User: Arginine marks this site on an SH3b domain-containing protein from Methylobacterium, appearing three times in a row. How does the starting nanobody meet it?

Target: MRFRLILALALTAVPAFAETGAFRVDGLRRGDGLSIRETPDASAPVLGQAPEGARLSGFGCTNETPSGLTWCRVKAGPILGWARRRYLAPD

Starting nanobody: QVQLQESGGGLVQAGGSLRLSCAASGRTSSIYTMGWFRQAPGKEREFVAAISWSGGSTYDADSVKGRFAISRDNAKNTVYLQMNSLKPEDTAVYYCAAEGPDGDYSGRLGYAYWGQGTQVTVSS

Backbone model:
């Protein structure tokens, strides 16, 4: 059991760009917020939002998602969840 | 705005091949990830394949892995789906979709722009 769980996590390894560190929300339409979701899927419950220019901590990204879009694990203040990589710029 | 137009669909025998094209026009500089979806009669629209802005990252659904290949020609603003070893269960309307710069698209599988679809029919 434990070896299979470890292998599954390794198979979801993040692409070769910076997987951790500071990000800034960038590229939203005026007035939009960046949804931070429970799972990396556009239909998942929104845990919170971050405005354009907000600083986030990043913990890795994957394109192995239901839509094929790339999502990253992020923290915005007390909120830990998933956000679209598309709207994250290195800070 | 961005418009997407699929082409290349048709009737093909099982085991055959087709290449679908999706031409993007309009404000194409705002396009990031592009993908293909399909919807068979009586079924939900399902993910097929996606390709990143640079064309370096692709992801294929398990049901088509090894048989379909997505590719991109940035000079033509066109994405292709090469479909090989076609099976009757591949029969569906195939839709092209594009990730745009605009907000969250939770009713749209995360994609801002969609084509009208092209029919692929695989006869046994």
């Amino acid at each position: 059991m434990r070896f299979r769980l470890i292998l599954a996590l390794a198979l979801t390894a993040v692409p070769a760009f910076a997987e951790t560190g500071a990000f800034r929300v960038d590229g939203l339409r005026r007035g939009d917020g960046l949804s931070i979701r429970e799972t990396p899927d556009a239909s998942a419950p929104v845990l919170g939002q971050a405005p354009e220019g907000a600083r986030l901590s990043g913990f890795g990204c994957t394109n192995e998602t239901p839509s094929g879009l790339t999502w990253c694990r992020v923290k915005a203040g007390p909120i830990l969840g998933w956000a679209r990589r598309r709207y994250l710029a290195p800070d | 705005q961005v418009q997407l137009q699929e082409s290349g669909g048709g009737l093909v025998q099982a085991g055959g091949s087709l290449r679908l094209s999706c031409a993007a026009s309009g404000r194409t500089s705002s396009i990031y990830t592009m993908g293909w979806f399909r919807q068979a009669p009586g079924k939900e629209r399902e993910f097929v394949a996606a390709i990143s802005w640079s064309g370096g990252s692709t992801y294929d659904a398990d049901s088509v892995k090894g048989r379909f290949a997505i590719s991109r020609d940035n000079a033509k603003n066109t994405v292709y789906l090469q479909m090989n070893s076609l099976k009757p269960e591949d029969t569906a309307v195939y839709y092209c979709a594009a990730e745009g710069p605009d907000g969250d698209y939770s009713g749209r599988l995360g994609y801002a722009y969609w084509g009208q679809g092209t029919q692929v029919t695989v006869s046994s």

Advisor: The binder's CDR3 contacts target Arg29, Arg37, Arg84, Arg86 and Tyr87, while residues from all three CDRs and the framework rest on the target loop from Asn63 to Leu69. Numbering is sequential along each chain, with no antibody scheme. All structures and outcomes here are computed predictions, not measurements.

User: What does Thr33→Ile/Tyr111→Val do to the binder?

Advisor: Both original residues lie against target Leu69, and Tyr111 hydrogen-bonds to the backbone of target Ser67. Predicted binding is weaker, so the starting design remains the current lead. The candidate has no reliable placement. Valine cannot make tyrosine's hydrogen bond, though either mutation could be responsible.

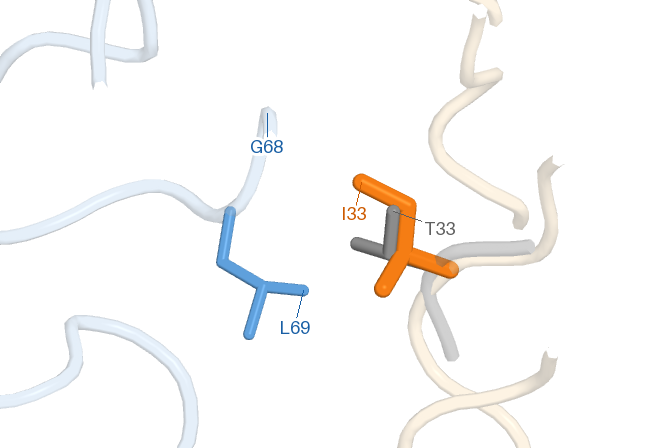
Thr33→Ile is overlaid on the earlier pose, with the old side chain gray, the new one orange, and target Gly68 and Leu69 blue. The close-ups each come from a single predicted structure, whose polar contacts are dashed; a bond that most other predictions lack is treated as absent in the text.

User: How about Tyr59→Phe/Tyr105→Arg?

Advisor: Tyr59 rests on target Asn63 and Glu64, while Tyr105 grazes target Ala42. Predicted affinity is about the same, and neither mutation is kept. Phe59 preserves the packing, suggesting the hydroxyl is dispensable. Arg105 forms a salt bridge with target Asp32 but also approaches target Arg29, so attraction and repulsion may cancel.

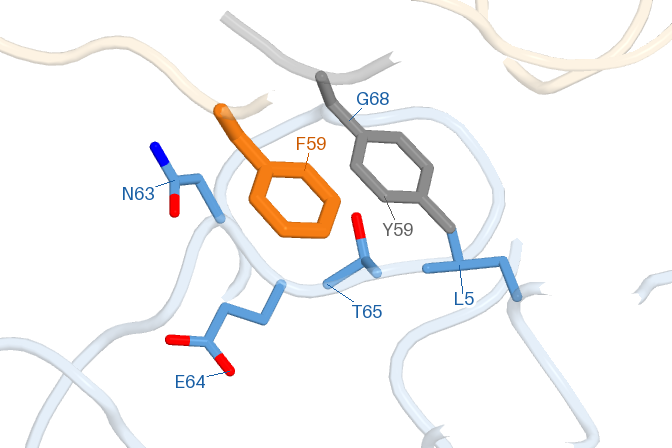
Tyr59→Phe is shown beside target Asn63 and Glu64.

User: And Asp102→Glu/Tyr105→Arg/Tyr111→Arg, all in CDR3?

Advisor: Asp102 pairs with target Arg29 and makes a backbone hydrogen bond to target Tyr87. The tyrosines meet target Ala42, Ser67 and Leu69. This candidate is predicted to bind worse and is dropped. Its contacts are uncertain, but extra positive charge plausibly suits an arginine-rich surface poorly.

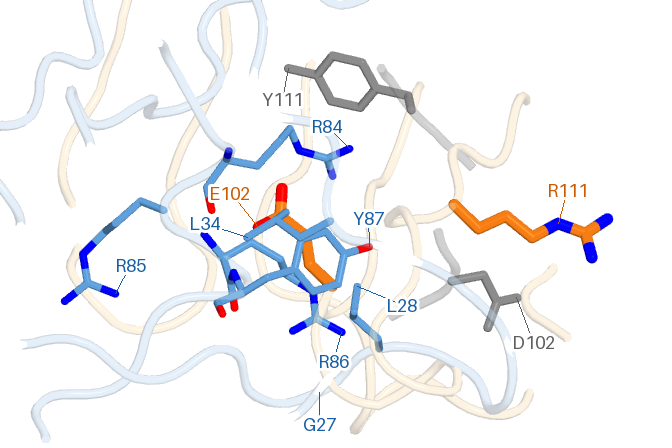
Asp102→Glu/Tyr111→Arg is overlaid on the earlier pose, with target Arg84, Arg86 and Tyr87.

User: What happens with Pro101→Gly/Asp102→Ser/Gly110→Tyr?

Advisor: Pro101 and Asp102 bond through their backbones to target Tyr87, and Gly110 skims target Ala42, Leu69 and Arg84. Predicted affinity is lower, so the current lead stays. No dependable pose emerges. Losing proline's stiffness, losing the charge facing target Arg29, or crowding at position 110 could each contribute.

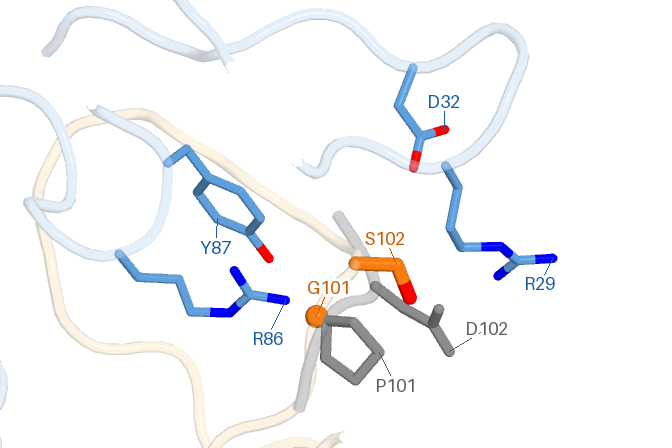
Pro101→Gly/Asp102→Ser is superimposed on the earlier pose near target Arg29 and Tyr87.

User: What about Thr58→His/Tyr105→Glu/Gly110→Trp?

Advisor: All three touch the target only lightly: Thr58 at Asn63, Tyr105 at Ala42, and Gly110 at Ala42, Leu69 and Arg84. The candidate is predicted to bind more weakly and is set aside. It cannot be placed confidently. Both candidates with a large ring at position 110 suffer, hinting at limited room, though neither isolates that mutation.

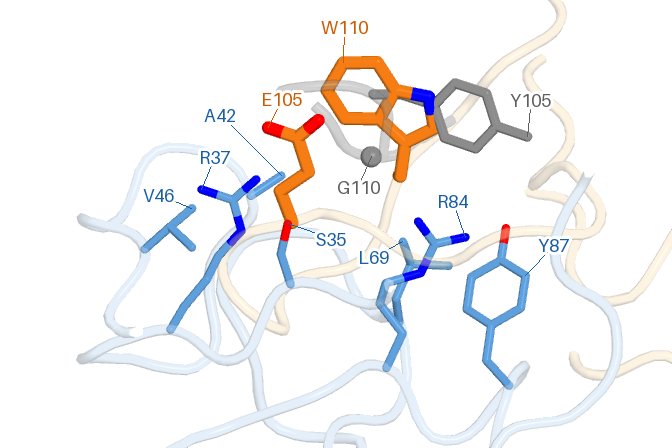
Tyr105→Glu/Gly110→Trp is laid over the earlier pose beside target Ala42, Leu69 and Arg84.

User: How does Tyr59→Asn/Ser106→Gly fare?

Advisor: Tyr59 in CDR2 lies against target Asn63 and Glu64, and Ser106 in CDR3 brushes target Arg37 and Ala42. Predicted binding is much stronger, making this the current lead. Asn59 hydrogen-bonds to the target backbone at Asn63 and Gly68, while Gly106 has no steady partner. The pose shifts: binder Glu99 gains a salt bridge to target Arg86, and some packing is lost. The small amide probably suits this loop's backbone better than a ring does, but glycine may also help by letting CDR3 bend.

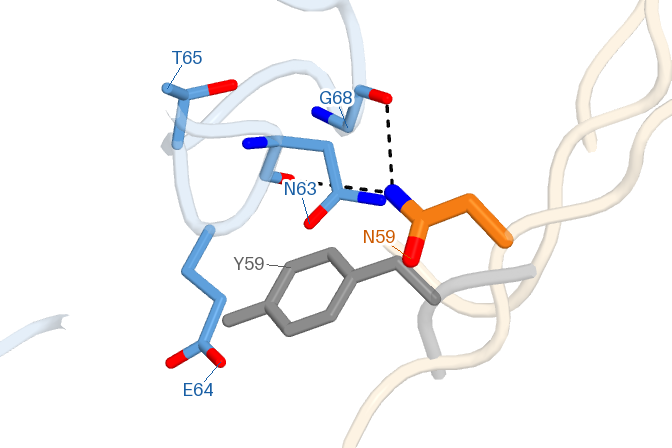
Tyr59→Asn appears with target Asn63, Glu64, Thr65 and Gly68.

User: What does Thr33→Asp/Gly103→Asp/Leu109→Ser do from there?

Advisor: Thr33 touches target Leu69, Gly103 now lacks a steady contact, and Leu109 rests on target Pro66. This candidate is predicted to bind more tightly, and all three mutations carry forward. Asp33 adds hydrogen bonds to the backbone and side chain of target Thr70, Asp103 pairs with target Arg29, and Ser109 makes only glancing contacts. As the pose shifts again, binder Asn59 trades target Gly68 for Thr65, and binder Glu99 loses its bridge to target Arg86. The new polar contacts likely outweigh the losses.

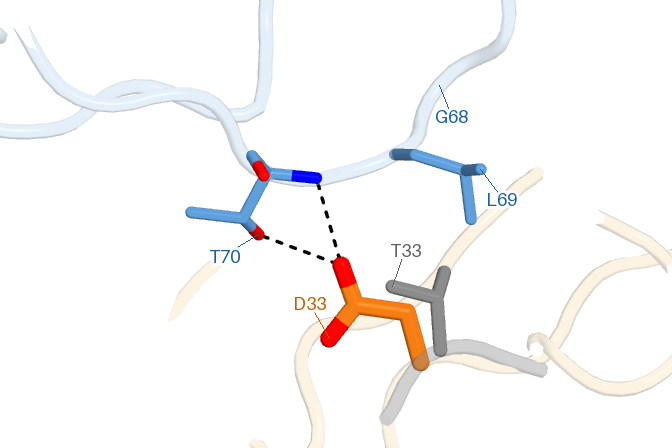
Thr33→Asp is shown near target Leu69 and Thr70, with the old binder laid onto the new pose.

User: And Ala50→Tyr/Trp53→Gln in CDR2?

Advisor: Ala50 sits against target Gly68, whereas Trp53 has no consistent target contact. Predicted affinity is far lower, and the current lead stands. There is no trustworthy pose. Tyrosine may not fit where a methyl group meets the target loop, although losing Trp53 could also disturb CDR2.

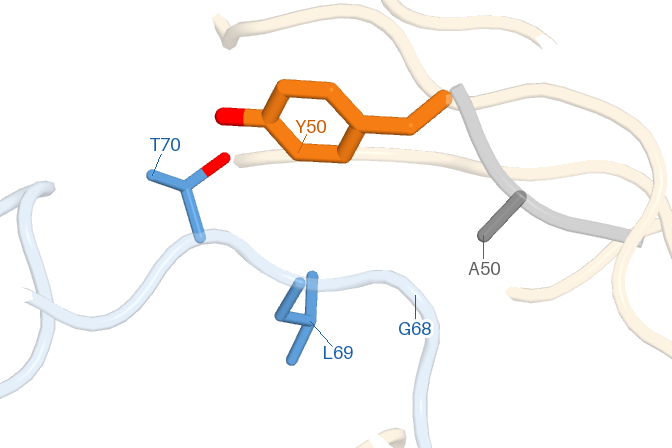
Ala50→Tyr is drawn with target Gly68, Leu69 and Thr70.

User: What follows from Asp33→Tyr/Thr58→Gln/Tyr105→His?

Advisor: Asp33 bonds to target Thr70, while Thr58 and Tyr105 just reach target Asn63 and Arg29, respectively. The candidate is predicted to bind much worse and is discarded. Its placement is unresolved, but losing Asp33's hydrogen bonds is the likeliest cause, since the other two contribute little contact.

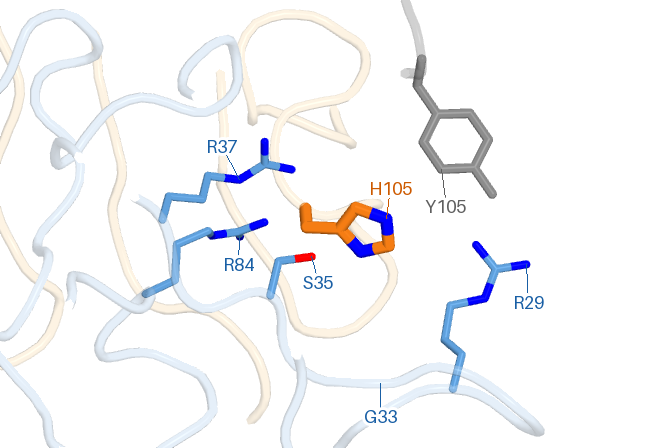
Tyr105→His is overlaid on the earlier pose near target Arg29 and Arg37.

User: How about Tyr32→Asp/Gly55→Ser?

Advisor: Tyr32 in CDR1 leans on target Arg86, and Gly55 has no regular partner. Predicted affinity is higher, so this becomes the current lead. Binder Asp32 keeps the packing and adds a salt bridge to Arg86. Binder Ser30 gains a backbone hydrogen bond to that arginine, and binder Ser52 engages target Asn63 and Thr70. Charge pairing is the probable explanation, since Ser55 makes no steady contact, though an indirect effect remains possible.

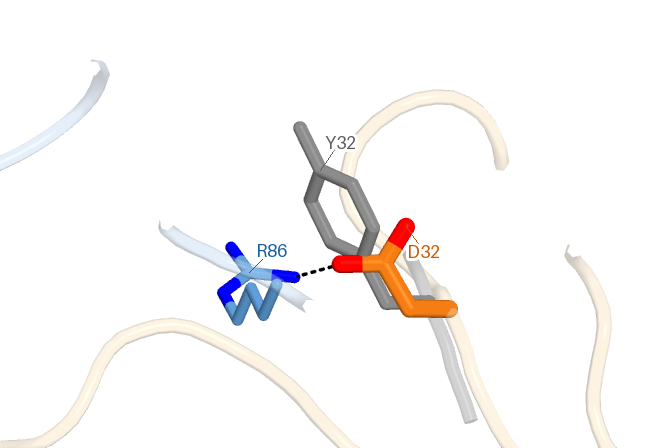
Tyr32→Asp is shown beside target Arg86.

User: What does Glu99→Lys/Gly100→Val/Asp103→Lys do?

Advisor: Glu99 forms a salt bridge with target Arg84, Gly100's backbone bonds to target Arg86, and Asp103 now only grazes target Arg29. Predicted binding is far weaker, so none is kept. No convincing pose results. The lysines probably repel the arginines, and valine may strain the loop.

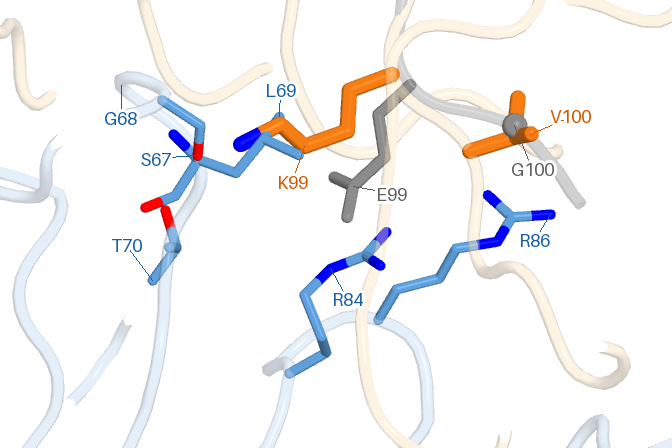
Glu99→Lys/Gly100→Val is superimposed on the earlier pose with target Leu69, Arg84 and Arg86.

User: And Ser30→Arg/Asp102→Glu?

Advisor: Ser30's backbone bonds to target Arg86, while Asp102 now pairs with target Arg84 and hydrogen-bonds to target Tyr87. This candidate is predicted to bind much more weakly and is dropped. Arg30 holds no steady contact, Glu102 only brushes the target, and binder Asp32 and Pro101 stop packing against target Arg86. Glutamate keeps the charge but may be too long here, and Arg30 could add repulsion.

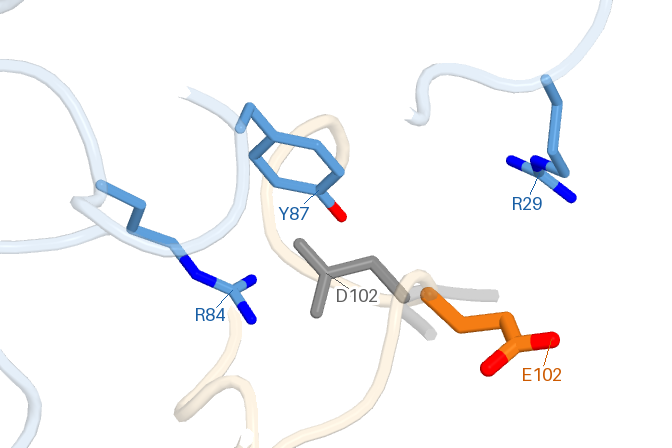
Asp102→Glu appears with target Arg29, Arg84 and Tyr87.

User: What about Asn59→Gly/Tyr111→Asp?

Advisor: Both original side chains hydrogen-bond to the target backbone, Asn59 at Asn63 and Thr65, and Tyr111 at Ser67. Predicted affinity is much lower, leaving the current lead in place. The new contacts cannot be determined, but removing both the amide and the ring probably loosens the hold on this loop.

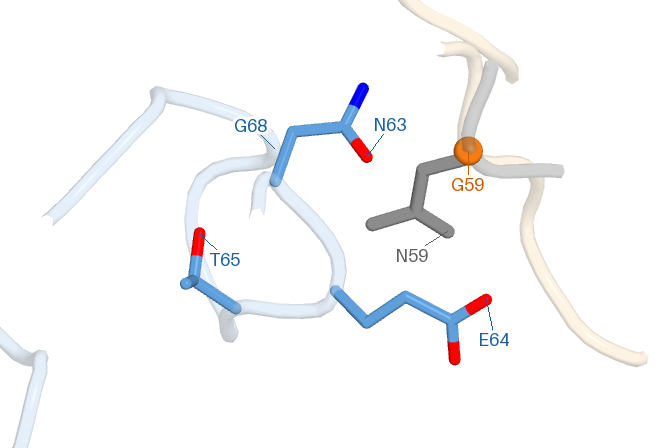
Asn59→Gly is laid over the earlier pose beside target Asn63, Glu64 and Thr65.

User: How does Ser29→Asp/Tyr105→Ser fare?

Advisor: Binder Ser29 has no stable contact, and Tyr105 now rests on the target's Asp32. Predicted binding is essentially unchanged, and the current lead stays. Asp29 finds no partner and Ser105 merely skims target Arg37, suggesting that the ring matters little and an unpaired acid adds little.

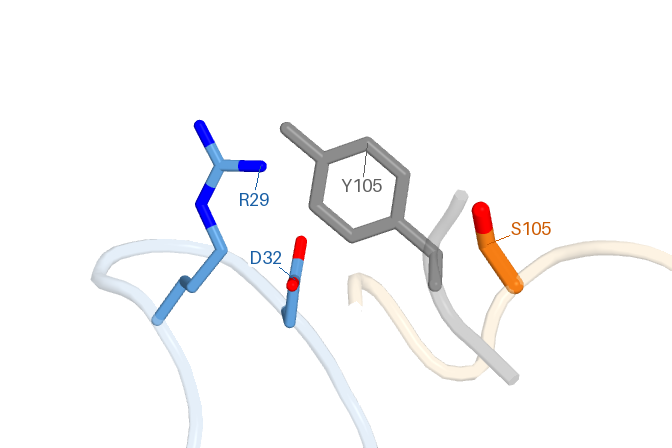
Tyr105→Ser is drawn with target Arg29 and Asp32.

User: What if the pair is Tyr105→Ser/Arg108→Asp?

Advisor: Tyr105 meets target Asp32, and Arg108 lightly touches target Ala42. Predicted affinity again stays level, so neither is adopted. Ser105 has no steady contact, Asp108 still grazes Ala42, and binder Asp103 comes near the like-charged target Asp32. Simply making the binder more negative seems insufficient.

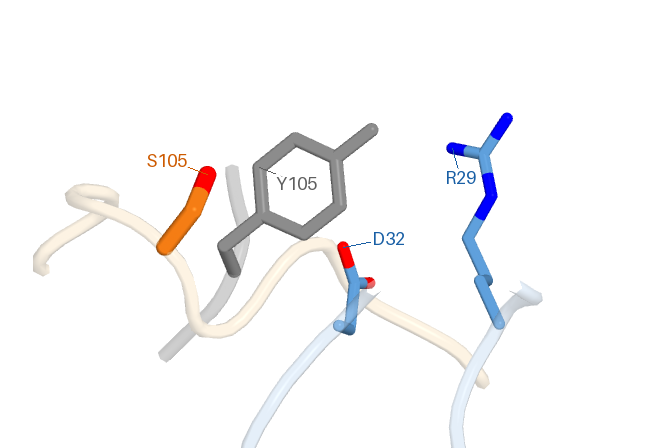
Tyr105→Ser appears in this candidate beside target Arg29 and Asp32.

User: And Ser52→Arg/Thr58→Ser?

Advisor: Ser52 touches target Asn63 and hydrogen-bonds to target Thr70, while Thr58 brushes Asn63. The candidate is predicted to bind about equally well and is not kept. Arg52 pairs with target Glu19 but sits near target Arg85, and Ser58 stays peripheral. The salt bridge to target Arg86 passes from binder Asp32 to Glu99, so gains and losses may balance.

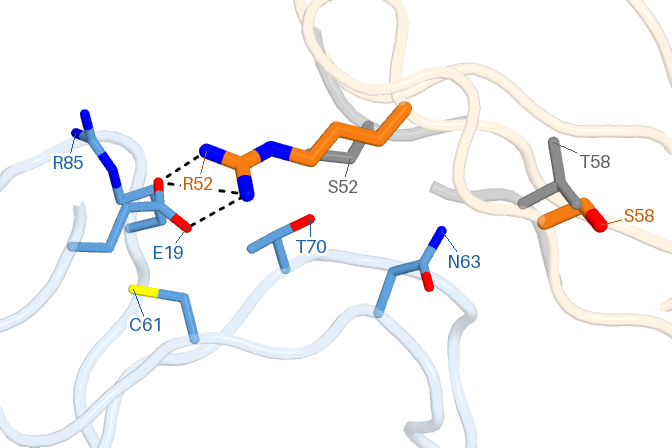
Ser52→Arg/Thr58→Ser is shown with target Glu19, Asn63, Thr70 and Arg85.

User: Which design comes out best overall?

Advisor: The one carrying Tyr32→Asp/Thr33→Asp/Gly55→Ser/Tyr59→Asn/Gly103→Asp/Ser106→Gly/Leu109→Ser. It is predicted to bind far more tightly than the start, with a confidently modelled interface.

Final nanobody: QVQLQESGGGLVQAGGSLRLSCAASGRTSSIDDMGWFRQAPGKEREFVAAISWSSGSTNDADSVKGRFAISRDNAKNTVYLQMNSLKPEDTAVYYCAAEGPDDDYGGRSGYAYWGQGTQVTVSS

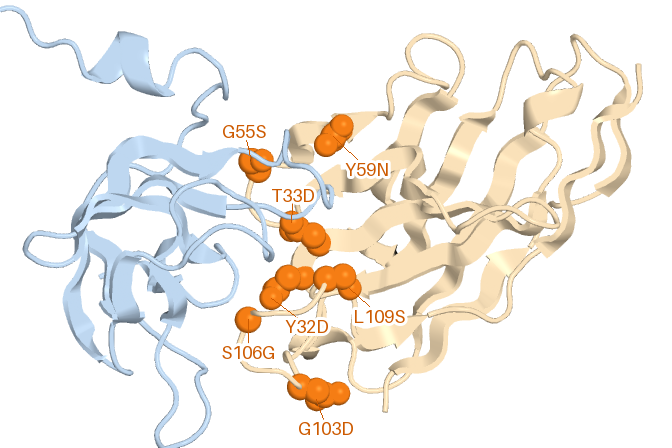
The whole final complex shows the target in pale blue and the binder in pale orange, with side chains that differ from the start as orange spheres.

User: What does this target want from a binder?

Advisor: The predictions favor acids placed directly against its arginines: binder Asp32 at target Arg86, and binder Glu99 and Asp102 at target Arg84, with Asp102 also bonding to target Tyr87. Along the target's Asn63 to Thr70 loop, they favor short hydrogen-bonding side chains at binder Asp33 and Asn59, a small Ala50, and aromatic packing from Phe47 and Tyr111. Binder positions 29, 52, 105 and 108 appear more tolerant.

They disfavor lysines facing the arginines, bulky rings at binder positions 33, 50 and 110, a longer acid at 102, and replacing Tyr111. Because the mutations come in groups, each single-position preference remains an inference.